A nanobody against a helical surface of an alphaproteobacterial structural protein

How does a binder grip a surface where small nonpolar patches lie among charged side chains? That was the problem posed by our target, a structural protein from Alphaproteobacteria. Its mostly helical site mixed alanines, a valine and a tyrosine with glutamates and arginines, which are costly to shield from water unless they find polar partners.

The target sequence was: MTLGKLPPCVRNNNPGNIRKGRDTWLGEAPRQDGSPFVQFETPEMGCRAMAKVLLAYQRRYGLRTVRGIVSRWAPPSENPTESYVAHVAQSIGRGADEPIDIINDNGLLARLMQAMAKFEGDHDSYFTEAHFARGVYLAHNKGE

The starting nanobody was: EVQLVESGGGLVQAGGSLRLSCVASGITISTHAMAWYRQPPGNERDWVATIYRGSTIYADSVKGRFTVSRDNAKNTLYLQMNSLEPEDTATYYCWDYWNFIWGQGTLVTVSS

The predicted pose of the binder on its target:
């Protein structure tokens, strides 16, 4: 019934649990409750933001494995990073250290994002495959 | 190589229904992220709906009135439009997110 029963990532339209920074995201909603997490206006805009960060990991830092990507996303200092890596690798059917190319394989990026969102709290898959696909598309094309 | 051909547009009274088709060649639509967009006269193209794998999502303006489906055997994407309103008047396009390919579009005119 109420939105308060949904996981925080779902209530915030923020599948990656992206934290507030200095810059405002495209599609960021106003927020007055003091939460450290960004709230997006739509699920698709939260998926877009997640895709933009992940694409930057490969573009800027050359991260091309599940382990590399997840370890940067969720560093072991405050996260169960080994469990996260194992979950994502298994979910997308790739080895944790297998080379991948999320810039040139949009379907793979969408599946990676969905696996990460499940680990972040979306256990019932409120963010759907279509949400991630649209997010990936928007991340490449600024939302036409 | 990749082609998308929309059809099924026409003139319809407000409250009516239409079903649009998008026949694809050069791709297998079941493995691609596909979308419907529309361009109202004199305006930018607006997103309508996306289908990928087992799920669909809709723009708020069409949710509950429009339904996307596909027939994988015919490699065809459909848009069922019900309870049409004059604001739905537009040229409708299907779109392949992975290949950036538009069709020529099919015009839908909703009169009151």
């Amino acid at each position: 019934m109420t939105l308060g029963k949904l996981p925080p990532c779902v209530r915030n339209n923020n599948p990656g649990n992206i934290r507030k920074g200095r810059d405002t995201w495209l599609g960021e909603a106003p927020r007055q409750d003091g939460s450290p997490f960004v709230q997006f206006e739509t699920p698709e805009m939260g998926c877009r933001a997640m895709a933009k960060v992940l694409l930057a990991y490969q573009r800027r830092y050359g991260l091309r494995t599940v382990r590399g990507i997840v370890s940067r996303w969720a560093p072991p200092s405050e996260n169960p990073t080994e469990s996260y890596v194992a979950h994502v690798a298994q979910s997308i059917g790739r080895g944790a250290d297998e080379p991948i190319d999320i810039i040139n394989d949009n379907g793979l990026l969408a599946r990676l994002m969905q696996a990460m969102a499940k680990f972040e709290g979306d256990h019932d898959s409120y963010f759907t495959e279509a949400h991630f696909a649209r997010g990936v598309y928007l991340a490449h094309n600024k939302g036409e | 190589e990749v082609q998308l051909v929309e059809s099924g547009g026409g003139l319809v009274q407000a409250g009516g229904s239409l079903r649009l088709s998008c026949v694809a060649s050069g791709i297998t639509i079941s493995t691609h992220a596909m979308a419907w967009y529309r361009q109202p006269p004199g305006n930018e193209r607006d997103w309508v709906a996306t289908i990928y794998r087992g799920s669909t999502i809709y723009a708020d303006s069409v949710k509950g009135r429009f339904t996307v489906s596909r027939d994988n055997a015919k490699n065809t994407l459909y848009l069922q439009m019900n309870s049409l309103e004059p604001e739905d008047t537009a040229t409708y396009y299907c779109w392949d997110y992975w290949n950036f390919i538009w069709g020529q579009g099919t015009l839908v005119t909703v009169s009151s």

Numbering ran sequentially along each chain, with no antibody scheme. Nothing was measured in a lab: every structure was predicted, and every effect was judged by computation. Each trial was built on the best design so far, which we called the parent.

Trial 1. Our calculations indicated that changing binder threonine 50 to proline, tyrosine 52 to glycine and isoleucine 57 to valine strongly disfavored complex formation. In the parent's CDR2, Tyr52 lay against target Glu129 and Ala133, Ile57 met Glu44, Ala130, His131 and Arg134, and Thr50 only grazed the surface. The variant could not be placed reliably. Lost packing or an altered backbone may have been responsible.

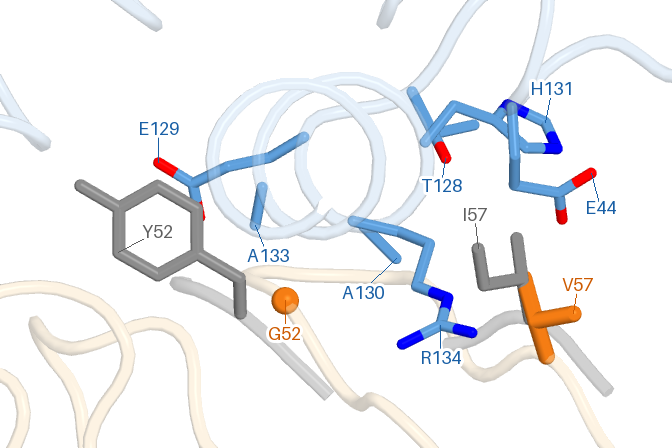
Isoleucine 57 to valine and tyrosine 52 to glycine, with old side chains gray, new ones orange, and target residues, including Glu129 and Arg134, blue. Each close-up shows one of several predicted models, with close polar atoms joined by dashes; the text follows the consensus of the predictions, so the two can differ.

Trial 2. The tryptophan 98 to serine variant was predicted to lose much of its affinity. This CDR3 tryptophan had rested on target Asn106 and Ala133, and with serine no dependable binding arrangement emerged. A small hydroxyl group presumably could not replace the broad ring.

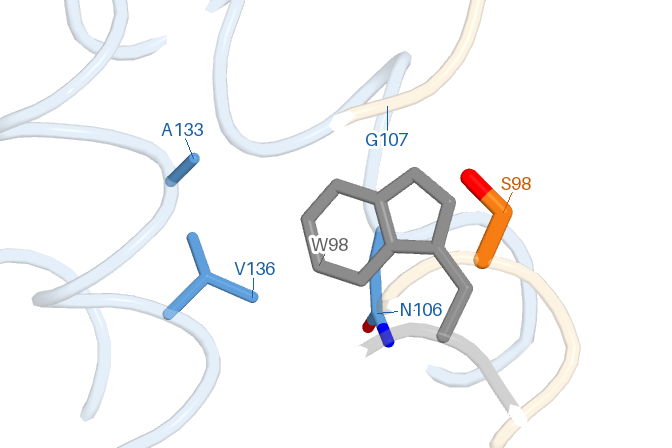
Tryptophan 98 to serine, beside target Asn106 and Ala133.

Trial 3. Honestly, the tryptophan 98 to methionine mutant looked like a large step backward in the model. Methionine offered a sizeable nonpolar side chain for the same patch, yet the binder's placement was again uncertain. That suggested that the ring's size or flat shape mattered beyond simple greasiness.

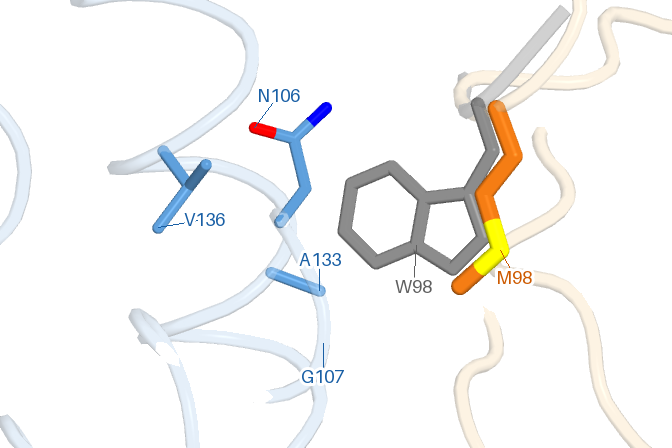
Tryptophan 98 to methionine, laid onto the parent's pose near target Asn106 and Ala133.

Trial 4. The binder bearing tyrosine 97 to valine outperformed the parent in the prediction and replaced it. In CDR3, Tyr97 had touched target Ala133, Arg134 and Tyr137 and hydrogen-bonded to Arg134, whereas valine touched only Tyr137. Binder Trp95 also lost its hydrogen bond to Tyr137, but binder Trp98 now reached target Val136. Perhaps the smaller residue let the loop settle more comfortably.

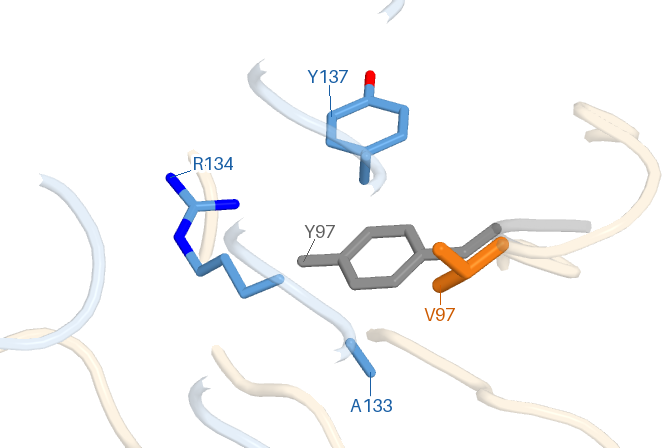
Tyrosine 97 to valine, with target Ala133, Arg134 and Tyr137.

Trial 5. Our calculations indicated that arginine 53 to lysine, isoleucine 57 to glutamine and tryptophan 95 to leucine together strongly favored complex formation, and all three were carried forward. Lys53 stayed against target Glu129 without the former salt bridge, Gln57 traded packing for a hydrogen bond to target Glu44, and Leu95 kept the contact with target Tyr137. Binder Trp98 gained a backbone hydrogen bond to target Asn106 and contact with Ala110. Meanwhile, binder Tyr37 and Gly54 lost hydrogen bonds to target Arg134 and Glu129, respectively, and binder Ser55 stopped packing against Thr128. Better seating of CDR3 may have outweighed these losses, though no single substitution could be credited.

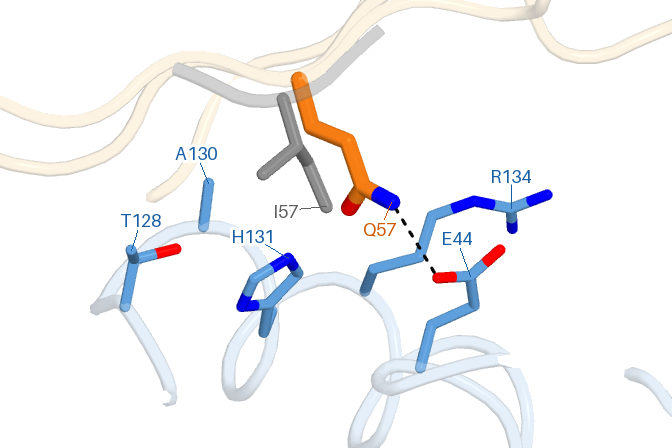
Isoleucine 57 to glutamine, with target Glu44, His131 and Arg134.

Trial 6. The glutamine 57 to arginine variant was expected to bind far more weakly. Where glutamine had bonded to target Glu44, arginine gave no trustworthy complex. A salt bridge might have seemed likely, but the longer, positive side chain may have been crowded or repelled by target Arg134.

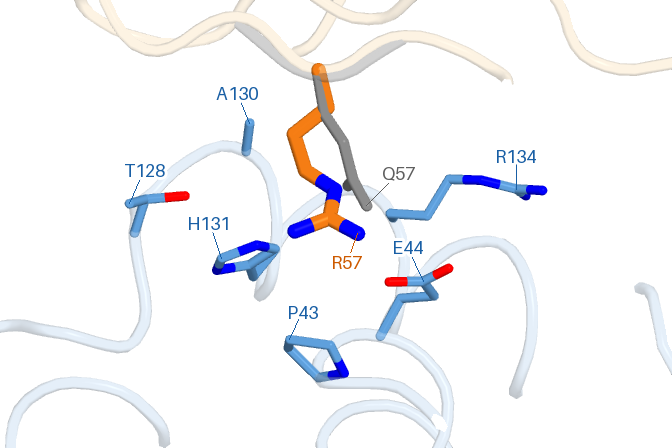
Glutamine 57 to arginine, laid onto the parent's pose near target Glu44 and Arg134.

Trial 7. The leucine 95 to phenylalanine mutant, frankly, looked like a major setback in the calculations. Both side chains lay against target Tyr137, so the contacts did not explain the difference at this CDR3 position.

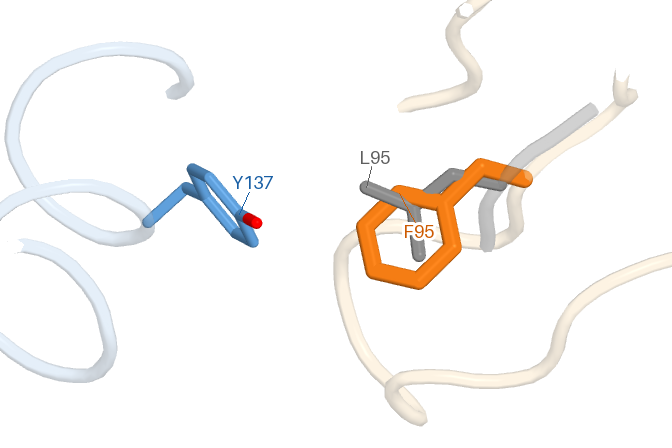
Leucine 95 to phenylalanine, beside target Tyr137.

Trial 8. The binder bearing phenylalanine 100 to proline was predicted to fall far short of the parent. Phe100, in CDR3, had spanned target Tyr137 and His140, while proline reached only Tyr137. Proline supplied nothing in exchange, and its ring may also have constrained the backbone unfavorably.

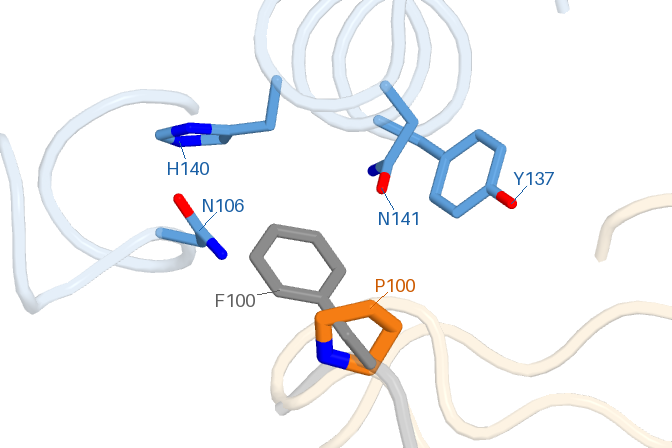
Phenylalanine 100 to proline, with target Tyr137 and His140.

Trial 9. Our calculations indicated that tyrosine 52 to histidine, leucine 95 to glutamate and valine 97 to phenylalanine heavily disfavored the complex. Tyr52 had covered target Glu129 and Ala133, and the other two had met Tyr137. The variant had no credible placement. Burying a charge or crowding that target ring were possible causes, which this trial could not separate.

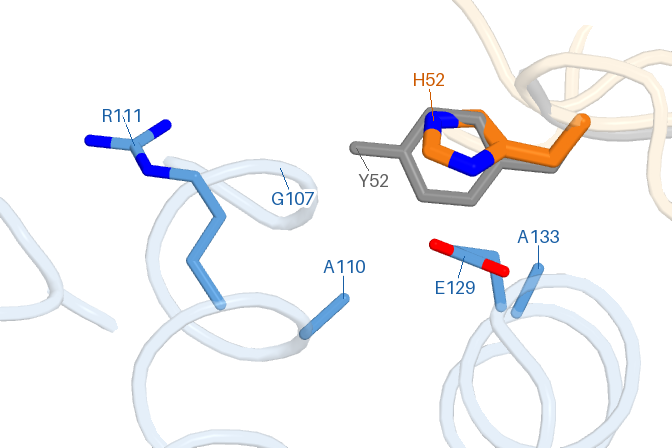
Tyrosine 52 to histidine, laid onto the parent's pose near target Glu129 and Ala133.

Trial 10. The variant combining glutamine 57 to valine, leucine 95 to tryptophan and phenylalanine 100 to arginine was predicted to lose a great deal of affinity. It removed the hydrogen-bonding partner of target Glu44 and put bulk and charge at positions that had faced Tyr137. With no reliable complex to inspect, the cause stayed open.

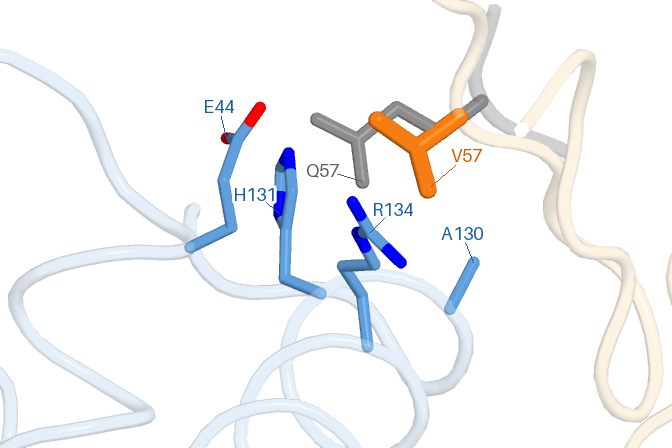
Glutamine 57 to valine, with target Glu44, Ala130, His131 and Arg134.

Trial 11. Honestly, the serine 55 to histidine mutant looked like a step backward in the model. This CDR2 serine had hydrogen-bonded to target Thr128 and the backbone of Ala130. Histidine instead leaned on Thr128 and Glu129 and bonded to the latter. The small hydroxyl probably fitted the start of this helix better.

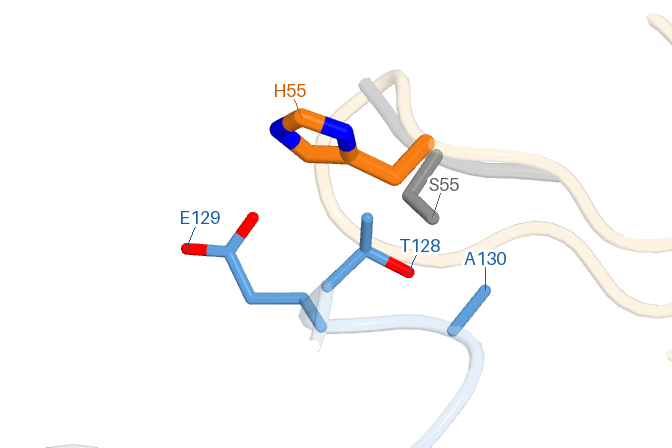
Serine 55 to histidine, with target Thr128, Glu129 and Ala130.

Trial 12. The binder bearing glutamine 57 to leucine was computed to outperform the parent, and it became the new one. Leucine gave up the hydrogen bond to target Glu44 but nestled among Glu44, Ala130, His131 and Arg134, while the binder's framework Tyr37 regained its bond to Arg134. Charged side chains have nonpolar stems, and these apparently helped form a good seat for leucine.

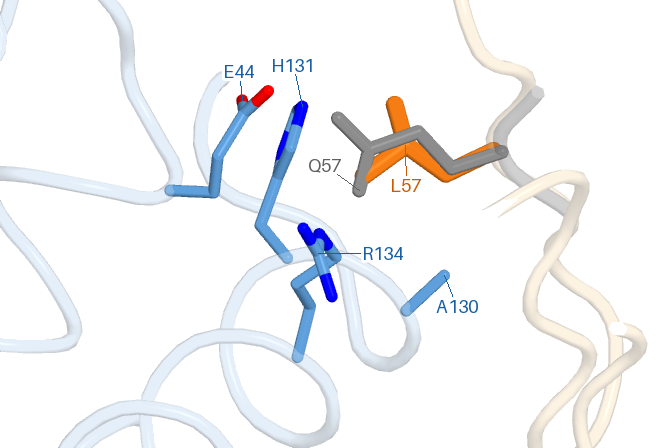
Glutamine 57 to leucine, among target Glu44, Ala130, His131 and Arg134.

Trial 13. Our calculations indicated that phenylalanine 100 to asparagine was roughly neutral toward complex formation, so the parent stayed. Packing against target Tyr137 and His140 gave way to hydrogen bonds with Tyr137 and Asn141. Unlike proline, asparagine seemed to repay what it removed.

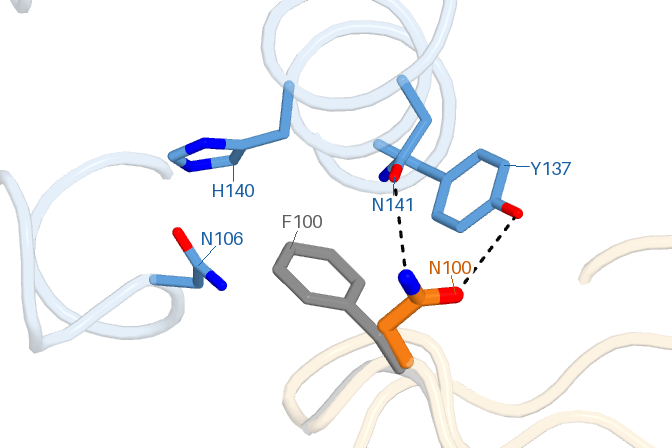
Phenylalanine 100 to asparagine, with target Tyr137, His140 and Asn141.

Trial 14. The variant with leucine 57 to tyrosine, tryptophan 98 to histidine and phenylalanine 100 to aspartate was expected to lose affinity sharply. No convincing complex emerged. The parent's Trp98 covered target Asn106, Gly107, Ala110, Ala133 and Val136, so its replacement was a natural suspect, although bulk at 57 or charge at 100 could have contributed.

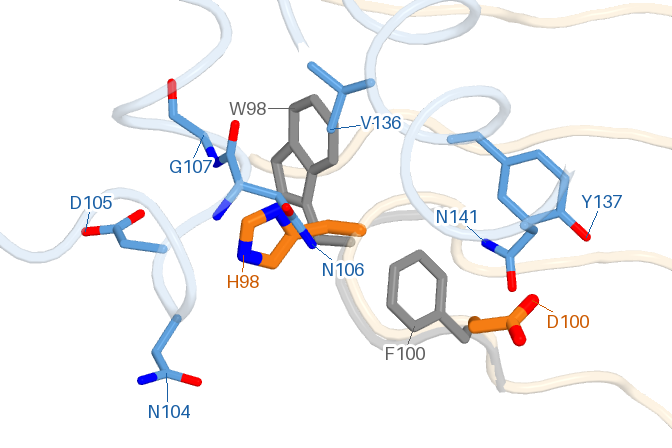
Tryptophan 98 to histidine and phenylalanine 100 to aspartate, laid onto the parent's pose near target Asn106, Val136 and Tyr137.

Trial 15. The binder bearing alanine 33 to glycine, tyrosine 52 to proline and serine 55 to asparagine badly underperformed the parent in the prediction. Ala33, in CDR1, had just brushed target Ala133, Tyr52 had lain over Glu129 and Ala133, and Ser55 had bonded to the Ala130 backbone. The variant's position was unresolved, perhaps because glycine and proline disturbed the loops.

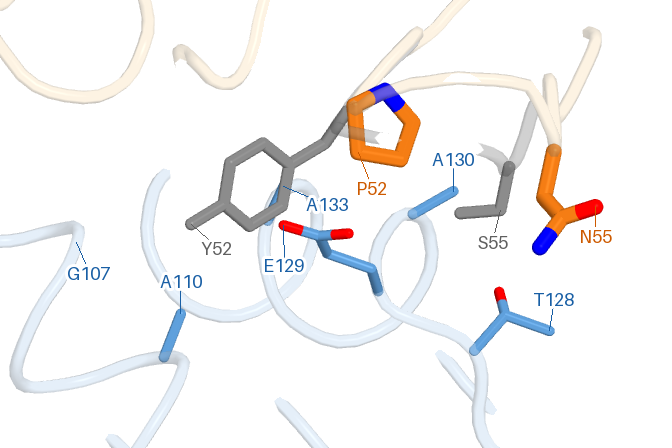
Tyrosine 52 to proline and serine 55 to asparagine, with target Glu129, Ala130 and Ala133.

Trial 16. Our calculations indicated that tyrosine 52 to asparagine made little difference to complex formation, and it was not retained. Asparagine preserved the contacts with target Glu129 and Ala133 and added a hydrogen bond to the Glu129 backbone. An aromatic ring therefore appeared dispensable here.

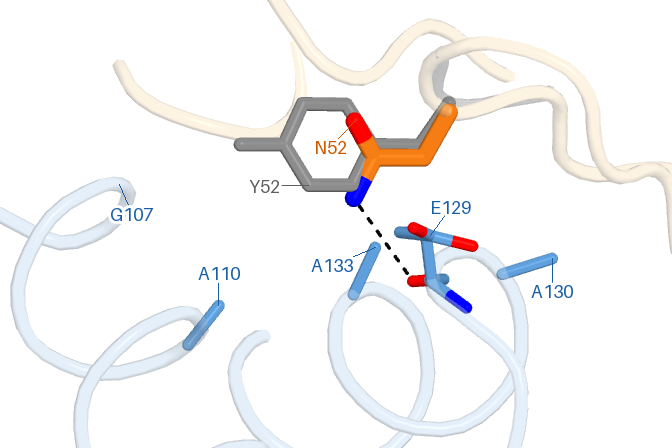
Tyrosine 52 to asparagine, beside target Glu129 and Ala133.

Trial 17. The variant carrying threonine 50 to tyrosine, serine 55 to leucine and leucine 95 to tyrosine was predicted to bind much more weakly. Thr50 and Ser55 had both met target Ala130, and Leu95 had met Tyr137. All three replacements were larger, so crowding was plausible, but the modelled complex was too uncertain to confirm it.

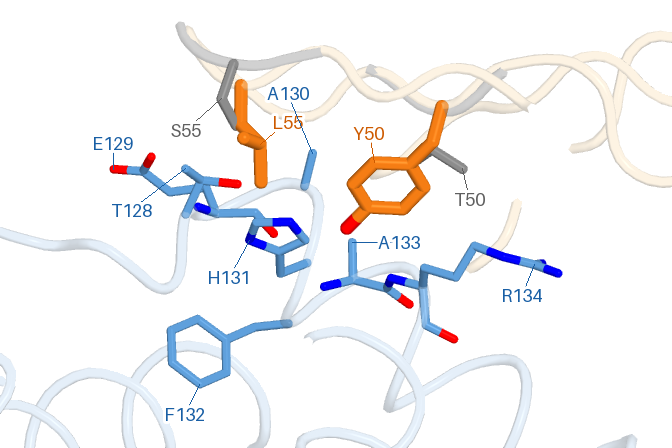
Threonine 50 to tyrosine and serine 55 to leucine, laid onto the parent's pose near target Thr128, Ala130 and Arg134.

Trial 18. Honestly, the threonine 56 to tyrosine mutant looked like a wash in the model, and the parent stood. Either CDR2 side chain only skimmed target Ala130, which probably left little to gain or lose.

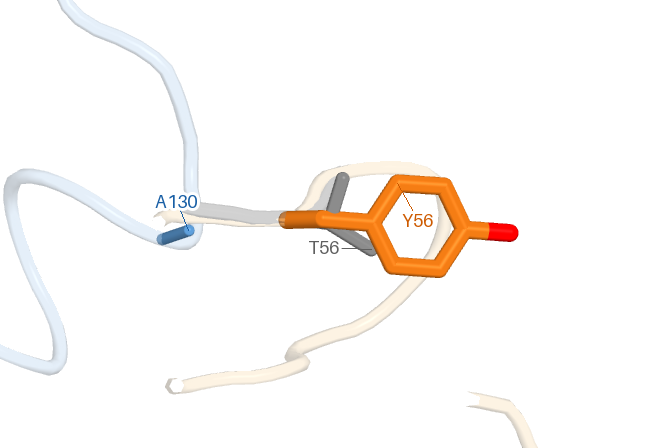
Threonine 56 to tyrosine, near target Ala130.

The best design overall came from trial 12 and carried arginine 53 to lysine, isoleucine 57 to leucine, tryptophan 95 to leucine and tyrosine 97 to valine. It was predicted to be far better than the start, with a confidently modelled interface.

Its sequence was: EVQLVESGGGLVQAGGSLRLSCVASGITISTHAMAWYRQPPGNERDWVATIYKGSTLYADSVKGRFTVSRDNAKNTLYLQMNSLEPEDTATYYCLDVWNFIWGQGTLVTVSS

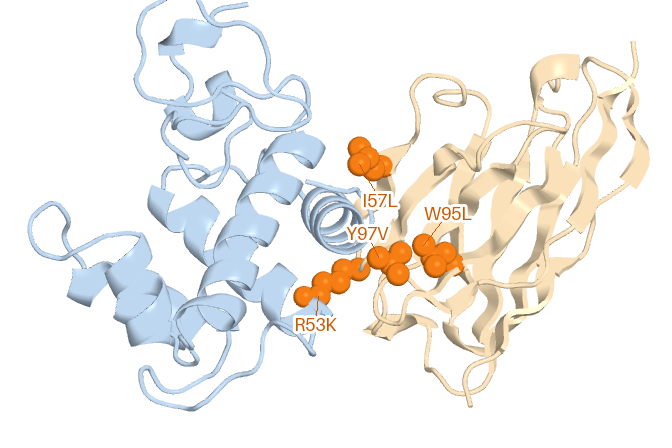
The final complex, with the target pale blue, the binder pale orange, and side chains that differ from the start as orange spheres.

So what did this target want from a binder? In CDR3, the predictions favored tryptophan at 98, spread over target Asn106, Gly107, Ala110, Ala133 and Val136, with compact aliphatic residues, Leu95 and Val97, against target Tyr137. Binder position 100 accepted either phenylalanine's packing or asparagine's hydrogen bonds.

In CDR2, they favored leucine at 57, between target Glu44 and Arg134, and a small hydrogen-bonding serine at 55. Tyrosine or asparagine served at 52, beside Lys53 on target Glu129, while framework Tyr37 and Trp47 supported target Arg134. The predictions argued against serine or methionine at 98, arginine at 57, phenylalanine at 95, proline at 100 and histidine at 55. Combinations that put proline or glycine into CDR2 also fared poorly, though those substitutions were never tested alone.